# Reading a minibinder interface on a Knr4/Smi1-like protein

The target is a Knr4/Smi1-like domain-containing protein from Selenomonas, possibly one domain of it.

Target sequence: MLNKEVYLTFNEIKKIIERNKEEVLFISGGLSDVDIFEMEKELGVRFPIEYRMFLKEYGASSVLGITIFGVAAPPYPSVVEITKEYRRYGLPKNYVVYENCDEYVNCIDVDYNSAKYGGTISWSYVDKIAYYDSNNFFDSYLMELRESEDNL

Starting minibinder: MSFKSRKKERNARNIKYQRIVKAIVKKVLDEDPDGDESLEELVEKVIKILRDNGLYDVIAAVEPLLDATIESAVKERQ

Co-folded model of the target and the binder:
């Protein structure tokens, strides 16, 4: 049974996207459980519930200038491909890259055995330094969407 | 976090560039109403328009997303 706060936060995200249709560059479309399972197998990870819910609803998205990697199918931005790319740059294997922010990437910490499982990390590949950001993907994404919308 | 100090500038830049790209994509797709051109041909046309208008910083920022943008716009037209 999902935490009530997870649903409430996701509903706020959906409302922002729905009222900002003119600022949608793309939404690739929701993924099946099988699609997500194959992505998890390829990366050797288990996605936290928030990111899984995002993938099921949207796949990959670019909204209000914020691009979230997800779907594995071309031509949309693939979380599997960018995470593998950053692993070649020294990214720890317990990080999944969901957003490219120029100087850094935003990642989900997917160390299933950690108390911080599901938290978000900003990782600088130049310095190889990780900074803790949000408690989960939805808090991170909602904060970015709100900030971007407020600055229109 | 100090290294995130440019977040507001990045988000504003992204919105500006994406609006420009959406407008150009719409123009290019309006000129191909029958859907005869491949994704690759449509991408080349958008890049040419950006280049002809000196929008090199826009190209650098949005080129990785251009295929997805055009594919999405083609699907919405149908």
């Amino acid at each position: 049974m999902l935490n009530k706060e997870v649903y409430l936060t996701f509903n706020e995200i959906k409302k922002i996207i729905e009222r900002n249709k003119e600022e949608v560059l793309f939404i690739s479309g929701g993924l099946s459980d099988v699609d997500i399972f194959e992505m998890e197998k390829e990366l050797g990870v288990r996605f936290p519930i928030e990111y899984r819910m995002f993938l099921k609803e949207y796949g990959a998205s670019s909204v209000l200038g914020i691009t979230i990697f997800g779907v594995a199918a071309p031509p949309y931005p693939s979380v599997v491909e960018i995470t593998k790319e950053y692993r070649r740059y020294g990214l720890p294997k317990n990080y999944v890259v969901y957003e490219n922010c120029d100087e850094y990437v935003n990642c989900i910490d997917v160390d299933y055995n950690s108390a911080k499982y599901g938290g978000t990390i900003s990782w600088s590949y130049v310095d190889k330094i990780a900074y803790y950001d949000s408690n989960n993907f939805f808090d991170s994404y909602l904060m970015e969407l709100r900030e971007s919308e407020d600055n229109l | 976090m100090s290294f995130k100090s440019r977040k507001k500038e990045r988000n504003a830049r992204n919105i500006k560039y994406q609006r420009i790209v959406k407008a150009i994509v719409k123009k290019v797709l309006d000129e191909d109403p029958d859907g005869d051109e491949s994704l690759e041909e449509l991408v080349e046309k958008v890049i040419k328009i950006l280049r002809d208008n000196g929008l090199y910083d826009v190209i650098a920022a949005v080129e990785p997303l251009l295929d997805a943008t055009i594919e999405s716009a083609v699907k919405e037209r149908q």

The binder's N-terminal loop lies by target Tyr104 and Tyr131. Its helix 1 runs past acidic target residues toward the strand carrying Leu25 and Phe26, where helix 3 also lands. All structures and changes in binding here are computed, not measured.

Each variant is built on, and compared with, the incumbent, the best design so far. Mutated positions are the binder's, and the residues they touch are the target's.

## The N-terminal loop and helix 1

Problem: Phe3, in the loop, rests on target Tyr104, Ser122 and Tyr131. Gln18, in helix 1, touches Leu25 and hydrogen-bonds to Ser62. If Phe3 to Asn and Gln18 to Glu were made, would you predict a stronger or weaker binder?

Solution: Neither; the incumbent stays. Asn3 loses steady contact, while Glu18 keeps both interactions, probably because it matches glutamine's shape.

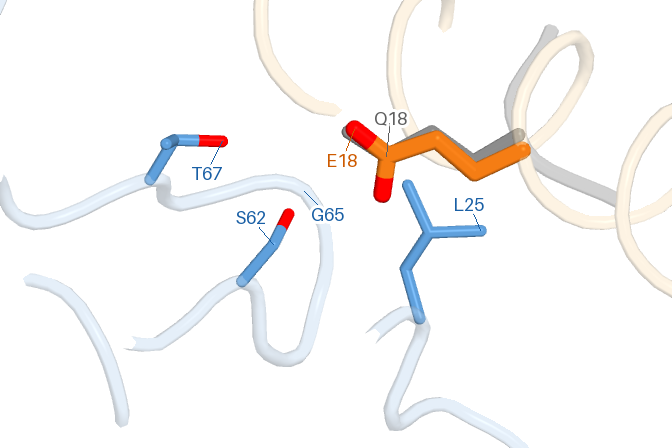
Gln18 to Glu near target Leu25 and Ser62, with the old side chain gray, the new one orange and target residues blue. Here and below, any dashes link polar atoms that lie close in one sampled model; a bond that most other predictions lack is treated as absent in the text.

Problem: Lys22, in helix 1, touches target Leu25 and hydrogen-bonds to the backbone of Glu22 and Val24. Is the predicted effect of Lys22 to Trp with Gln18 to Val positive, negative, or null?

Solution: Strongly negative. Val18 cannot hydrogen-bond to Ser62, and Trp22 keeps only the Val24 bond. Either loss could loosen the helix's hold.

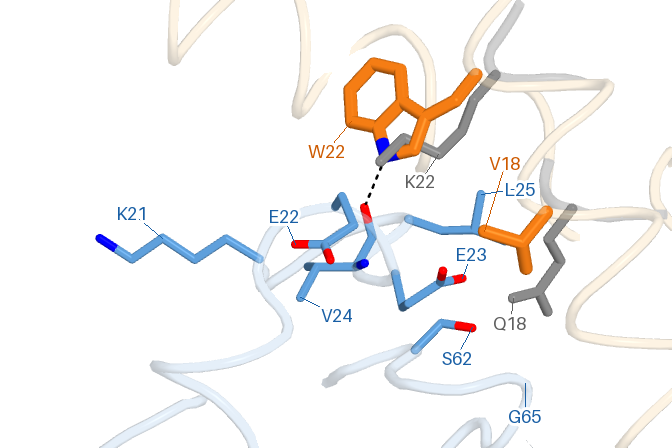
Lys22 to Trp and Gln18 to Val near target Glu22, Val24, Leu25 and Ser62.

Problem: Along helix 1, Arg10 touches target Cys101 and Asp102 and salt-bridges Glu144, Ile15 sits against Leu64 and Leu152, and Arg19 pairs with Glu23. Would Arg10 to Val, Ile15 to Lys and Arg19 to Asn help or hurt the modelled interaction?

Solution: Hurt. Lys15 adds hydrogen bonds to Ser148, but both arginines' salt bridges disappear. Placing a charge between two leucines may also be costly.

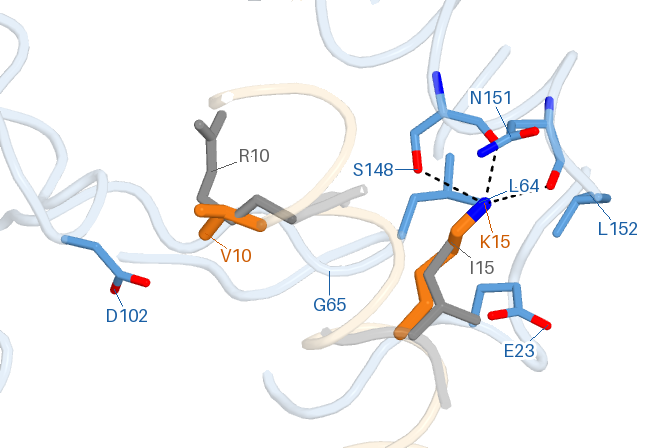
Ile15 to Lys and Arg10 to Val near target Leu64, Asp102, Ser148 and Leu152.

## Helix 3 and its partners across the site

Problem: Lys7, in helix 1, touches target Glu144 and pairs with Glu147. Ala68, in helix 3, lies against Phe26 and Tyr76. With Lys7 to Tyr and Ala68 to Phe, would you predict a stronger or weaker binder?

Solution: Weaker. Tyr7 loses the salt bridge. Phe68 reaches Ser28, Val71, Pro74 and Pro77, but binder Glu71 lets go of target Pro75 and Tyr76, suggesting that the ring crowds the helix.

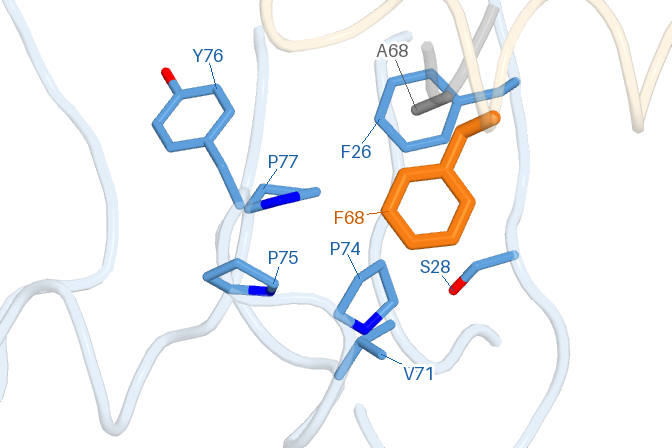
Ala68 to Phe near target Phe26, Val71, Pro74 and Pro77.

Problem: Glu71, in helix 3, rests on target Pro75 and Tyr76, and Gln18 bonds to Ser62. Is the predicted effect of Gln18 to Arg with Glu71 to Gly positive, negative, or null?

Solution: Null. Arg18 keeps the Ser62 bond and adds one to Thr67, while Gly71 has no steady contact. Position 18 seems to accept either charge on a long polar side chain.

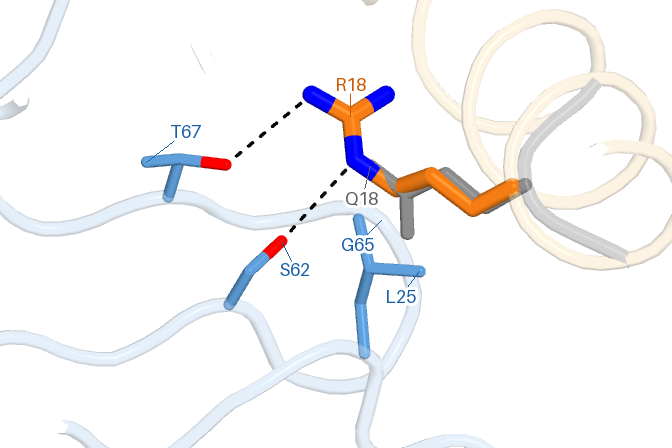
Gln18 to Arg near target Leu25, Ser62, Gly65 and Thr67.

Problem: Arg10 pairs with target Glu144, whereas Leu39, in helix 2, has no steady target contact. Would Arg10 to His and Leu39 to Phe help or hurt the modelled interaction?

Solution: Neither, really. His10 stays against Cys101 and Asp102, and a hydrogen bond to Asp102 may offset the lost salt bridge. Phe39 remains off the interface.

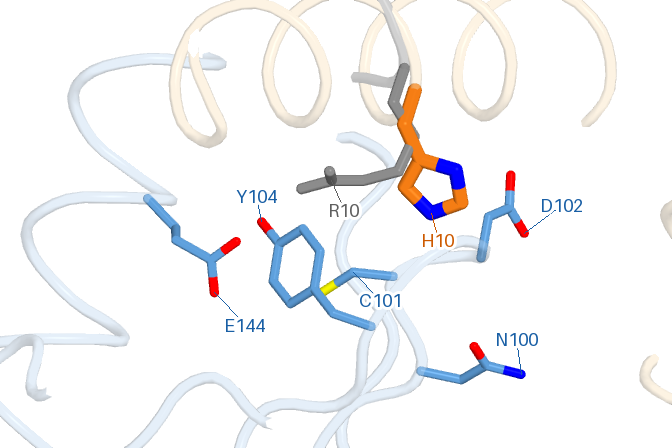
Arg10 to His near target Cys101, Asp102 and Glu144.

Problem: Lys8, in helix 1, grazes target Asn151. Leu65, in helix 3, nestles against Leu25, Phe26 and Thr67. With Lys8 to Arg and Leu65 to Trp, would you predict a stronger or weaker binder?

Solution: Much weaker. Arg8 still only grazes Asn151. Trp65 reaches Phe69 and Pro77 but leaves Leu25, so its bulk is the likelier problem.

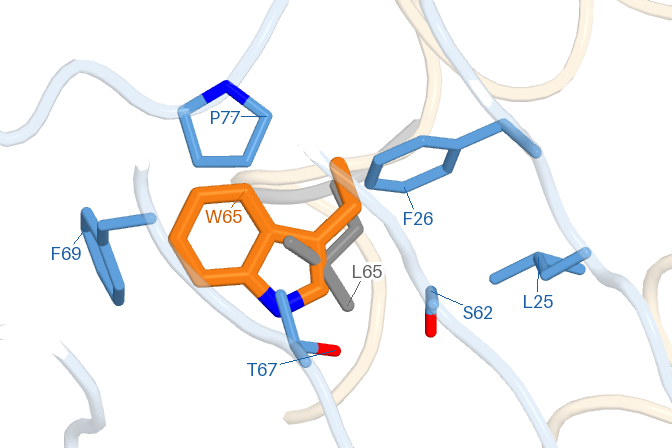
Leu65 to Trp near target Leu25, Phe26, Phe69 and Pro77.

Problem: Thr69, in helix 3, touches target Leu25, Phe3 rests by Tyr104, and Arg19 pairs with Glu23. Is the predicted effect of Phe3 to Leu, Arg19 to Lys and Thr69 to Trp positive, negative, or null?

Solution: Strongly negative. Leu3 loses Ser122 and Lys19 loses Glu23. Trp69 still touches Leu25, but binder Lys22 and Leu65 no longer do, as though the large ring displaces them.

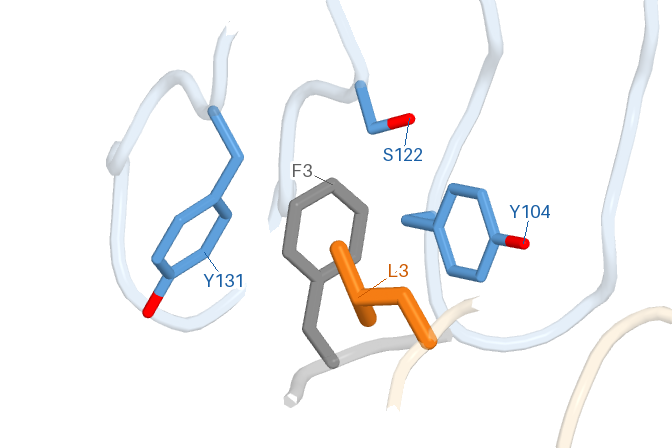
Phe3 to Leu near target Tyr104, Ser122 and Tyr131, with the old binder laid onto the new pose.

Problem: Phe3 and Leu65 cover separate target patches, around Tyr104 and Phe26. Would Phe3 to Ile and Leu65 to Pro help or hurt the modelled interaction?

Solution: Hurt badly. Ile3 keeps both tyrosines, but Pro65 loses Leu25 and Thr67, and binder Asp67, Ala68 and Glu71 each shed a contact. Proline, lacking a backbone NH, may distort helix 3 here.

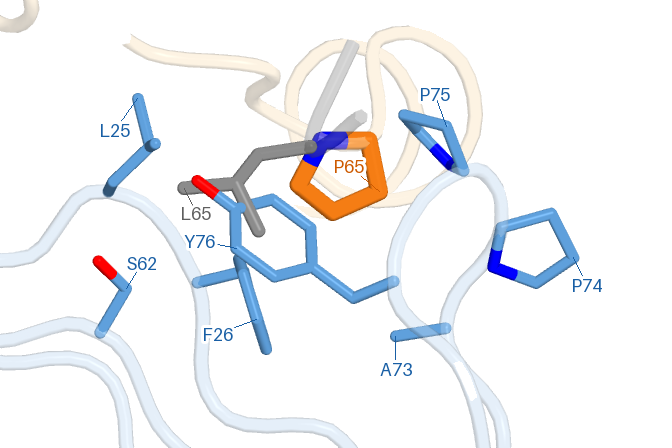
Leu65 to Pro near target Leu25, Phe26 and Tyr76.

Problem: Glu40, in helix 2, has no steady target contact, and Lys75, late in helix 3, brushes target Tyr76. With Glu40 to Asp and Lys75 to Arg, would you predict a stronger or weaker binder?

Solution: Stronger, and both mutations enter the new incumbent. Arg75 hydrogen-bonds to Tyr76 and the backbone of Ile27 and Ser28, and binder Glu71 also bonds to Tyr76. Asp40 stays off the interface, so arginine's broad hydrogen-bonding tip is the likelier cause.

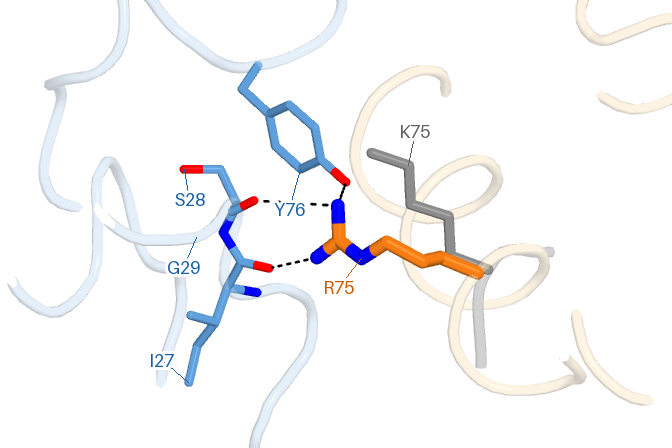
Lys75 to Arg near target Ile27, Ser28 and Tyr76.

Problem: Gln18 bonds to target Ser62, Leu65 now touches Leu25 and Phe26, and Ala68 touches Phe26 and Tyr76. Is the predicted effect of Gln18 to Glu, Leu65 to Ser and Ala68 to Pro positive, negative, or null?

Solution: Null; the incumbent stays. Glu18 bonds to the Gly65 backbone instead. Ser65 makes only faint contact, but Pro68 adds Ala72 and Ala73, perhaps compensating. Neither leucine at 65 nor a proline-free helix 3 appears essential.

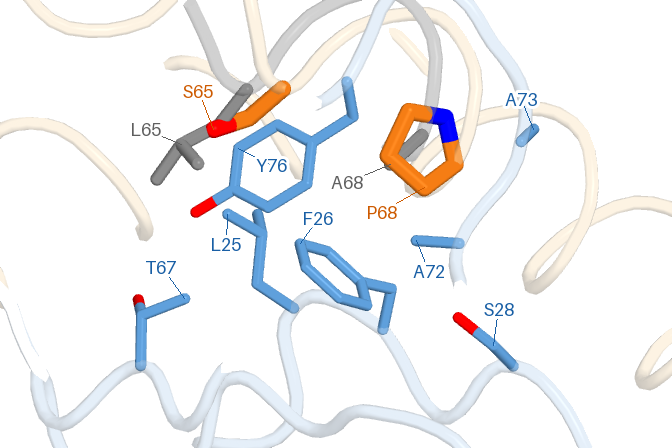
Ala68 to Pro and Leu65 to Ser near target Leu25, Phe26, Ala72 and Ala73.

## The tyrosine patch and acidic rim

Problem: Phe3 covers target Tyr104, Ser122 and Tyr131, and Arg19 pairs with Glu23. Would Phe3 to Leu and Arg19 to Lys alone help or hurt the modelled interaction?

Solution: Hurt. Lys19 keeps the salt bridge, but Leu3 loses Ser122, binder Lys4 loses Tyr104 and Ser122, and binder Lys7 loses Glu147. The loop may shift, though the contacts do not explain why the variant with Asn3 fared better.

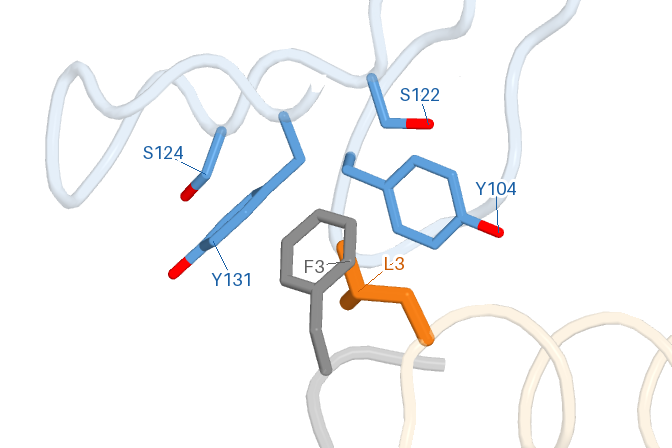
Phe3 to Leu near target Tyr104, Ser122 and Tyr131.

Problem: Arg10 reaches target Cys101, Asp102 and Glu144, and Thr69 touches Leu25. With Arg10 to Lys and Thr69 to Trp, would you predict a stronger or weaker binder?

Solution: Much weaker. Lys10 swaps Glu144 for Glu99, Trp69 gains no new partner, and binder Lys4 loses its contacts. Both variants carrying Trp69 fall sharply, which implicates it without isolating it.

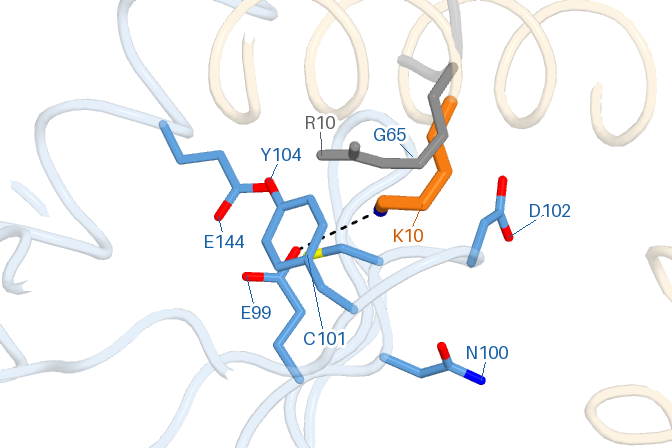
Arg10 to Lys near target Glu99, Cys101, Asp102 and Glu144.

Problem: In helix 1, Lys7, Arg13 and Arg19 pair with target Glu147, Asp102 and Glu23, respectively. Is the predicted effect of Lys7 to Gln, Arg13 to Glu and Arg19 to Lys positive, negative, or null?

Solution: Null. Glu13 loses steady contact, Lys19 keeps its bridge, and Gln7 hydrogen-bonds to Tyr104 and Asn106. The bridges at 7 and 13 look replaceable, perhaps because water weakens exposed ion pairs.

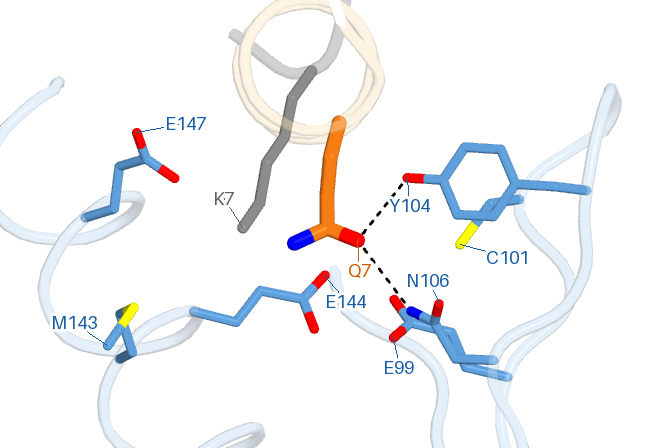
Lys7 to Gln near target Tyr104, Asn106, Glu144 and Glu147.

Problem: Lys4, in the loop, touches target Tyr104, bonds to Ser122 and pairs with Asp133. Ile15 sits against Leu64 and Leu152. Would Lys4 to Glu and Ile15 to Trp help or hurt the modelled interaction?

Solution: Hurt badly. Glu4 loses steady contact, plausibly repelled by Asp133. Trp15 spreads onto Glu23, Gly65 and Ser148, but binder Asn14 loses its bond to the Gly65 backbone, which suggests crowding.

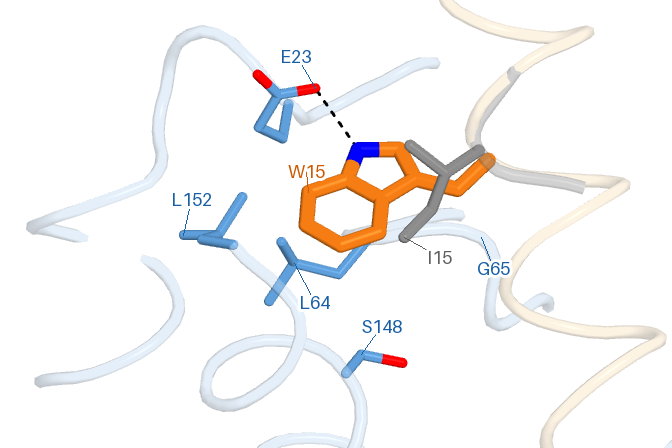
Ile15 to Trp near target Glu23, Leu64, Gly65, Ser148 and Leu152.

## Both helices at the Leu25 strand

Problem: Lys22 now bonds to the backbone of target Lys21, Glu22 and Val24, and Leu65 touches Leu25 and Phe26. With Lys22 to Pro and Leu65 to Glu, would you predict a stronger or weaker binder?

Solution: Much weaker, and the complex is too uncertain for contacts to be read. Proline cannot supply lysine's hydrogen bonds, and glutamate may suit the nonpolar patch poorly.

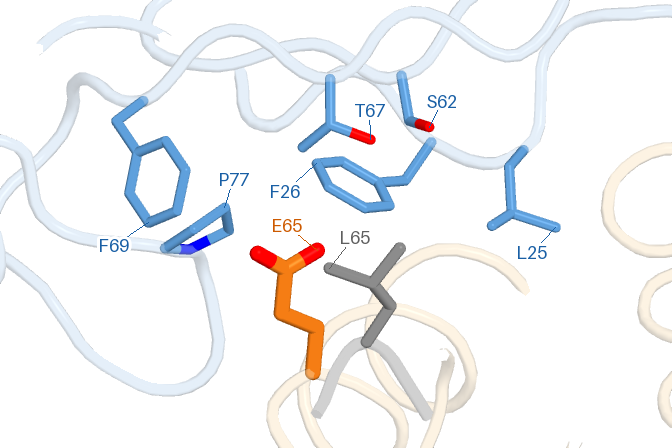
Leu65 to Glu near target Leu25 and Phe26, with the variant laid onto the incumbent's pose.

Problem: Lys4 pairs with target Asp133, Lys22 holds the backbone around Glu22, and Ala68 lies against Phe26. Is the predicted effect of Lys4 to Val, Lys22 to Glu and Ala68 to Lys positive, negative, or null?

Solution: Strongly negative, again without a reliable placement of the binder. Removing either lysine's hydrogen-bond donor, or putting a long charged side chain at 68, could be responsible.

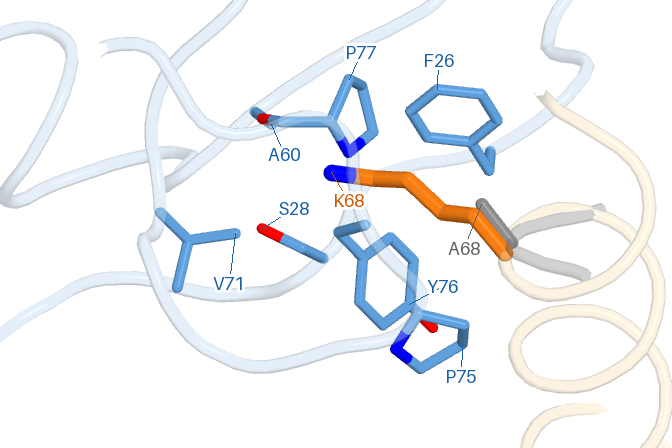
Ala68 to Lys near target Phe26 and Tyr76, with the variant laid onto the incumbent's pose.

Problem: Ile15 touches target Leu64 and Leu152. In helix 3, Glu71 touches Pro75 and bonds to Tyr76, while Ser72 meets Phe26. Would Ile15 to Val, Glu71 to Leu and Ser72 to Tyr help or hurt the modelled interaction?

Solution: Help, and all three are kept. Val15 retains both leucines, Leu71 merely brushes Ala73, and binder Arg75 loses its Tyr76 bond. Tyr72 stretches across Val24, Phe26 and Ile27; covering this nonpolar surface may drive the gain, though no variant tests it alone.

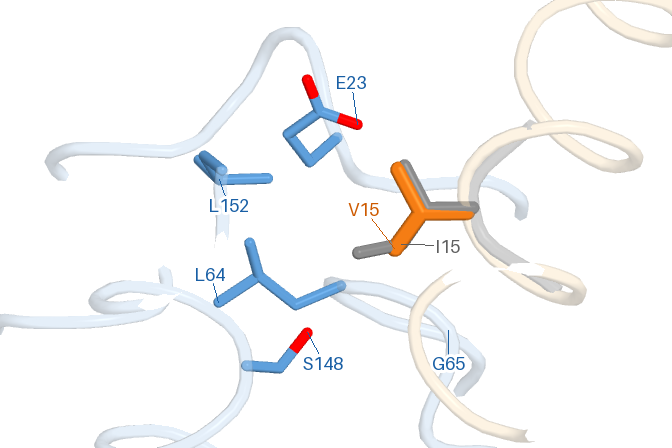
Ile15 to Val near target Leu64 and Leu152.

## The whole interface

The best design carries Ile15 to Val, Glu40 to Asp, Glu71 to Leu, Ser72 to Tyr and Lys75 to Arg. It is predicted to bind far better than the start, with a confidently modelled interface.

Final sequence: MSFKSRKKERNARNVKYQRIVKAIVKKVLDEDPDGDESLDELVEKVIKILRDNGLYDVIAAVEPLLDATILYAVRERQ

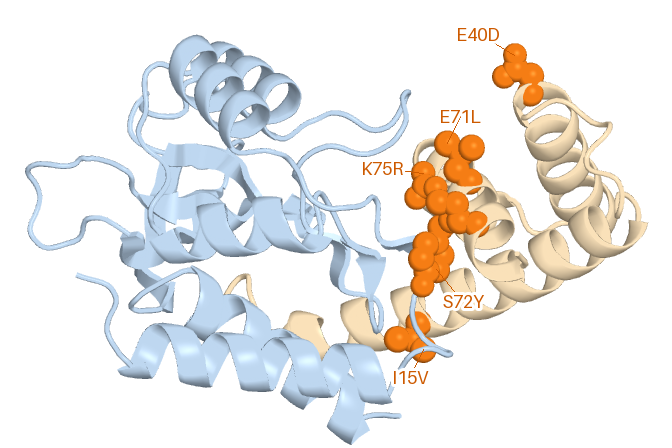
The final complex, with the target pale blue, the binder pale orange and side chains that differ from the start as orange spheres.

Because mutations came in groups, preferences at single positions are inferences. The predictions favor covering the target's Val24 to Ile27 stretch with helix 3: leucine at binder position 65, compact residues at 68 and 69, tyrosine at 72, and arginine at 75 reaching the Ser28 backbone.

In helix 1 they favor a modest nonpolar side chain at 15 against target Leu64 and Leu152, a long polar one at 18 near Ser62, and lysine at 22 bonding to the target backbone. In the loop they favor lysine at 4 facing Asp133, with phenylalanine a reasonable choice at 3. The charges at binder positions 7, 10 and 13 appear more negotiable.

They disfavor replacing binder Lys4 or Lys22, putting proline or glutamate at 65, and adding large rings at 15, 65, 68 or 69, where even a side chain that touches more of the target accompanies weaker predicted binding.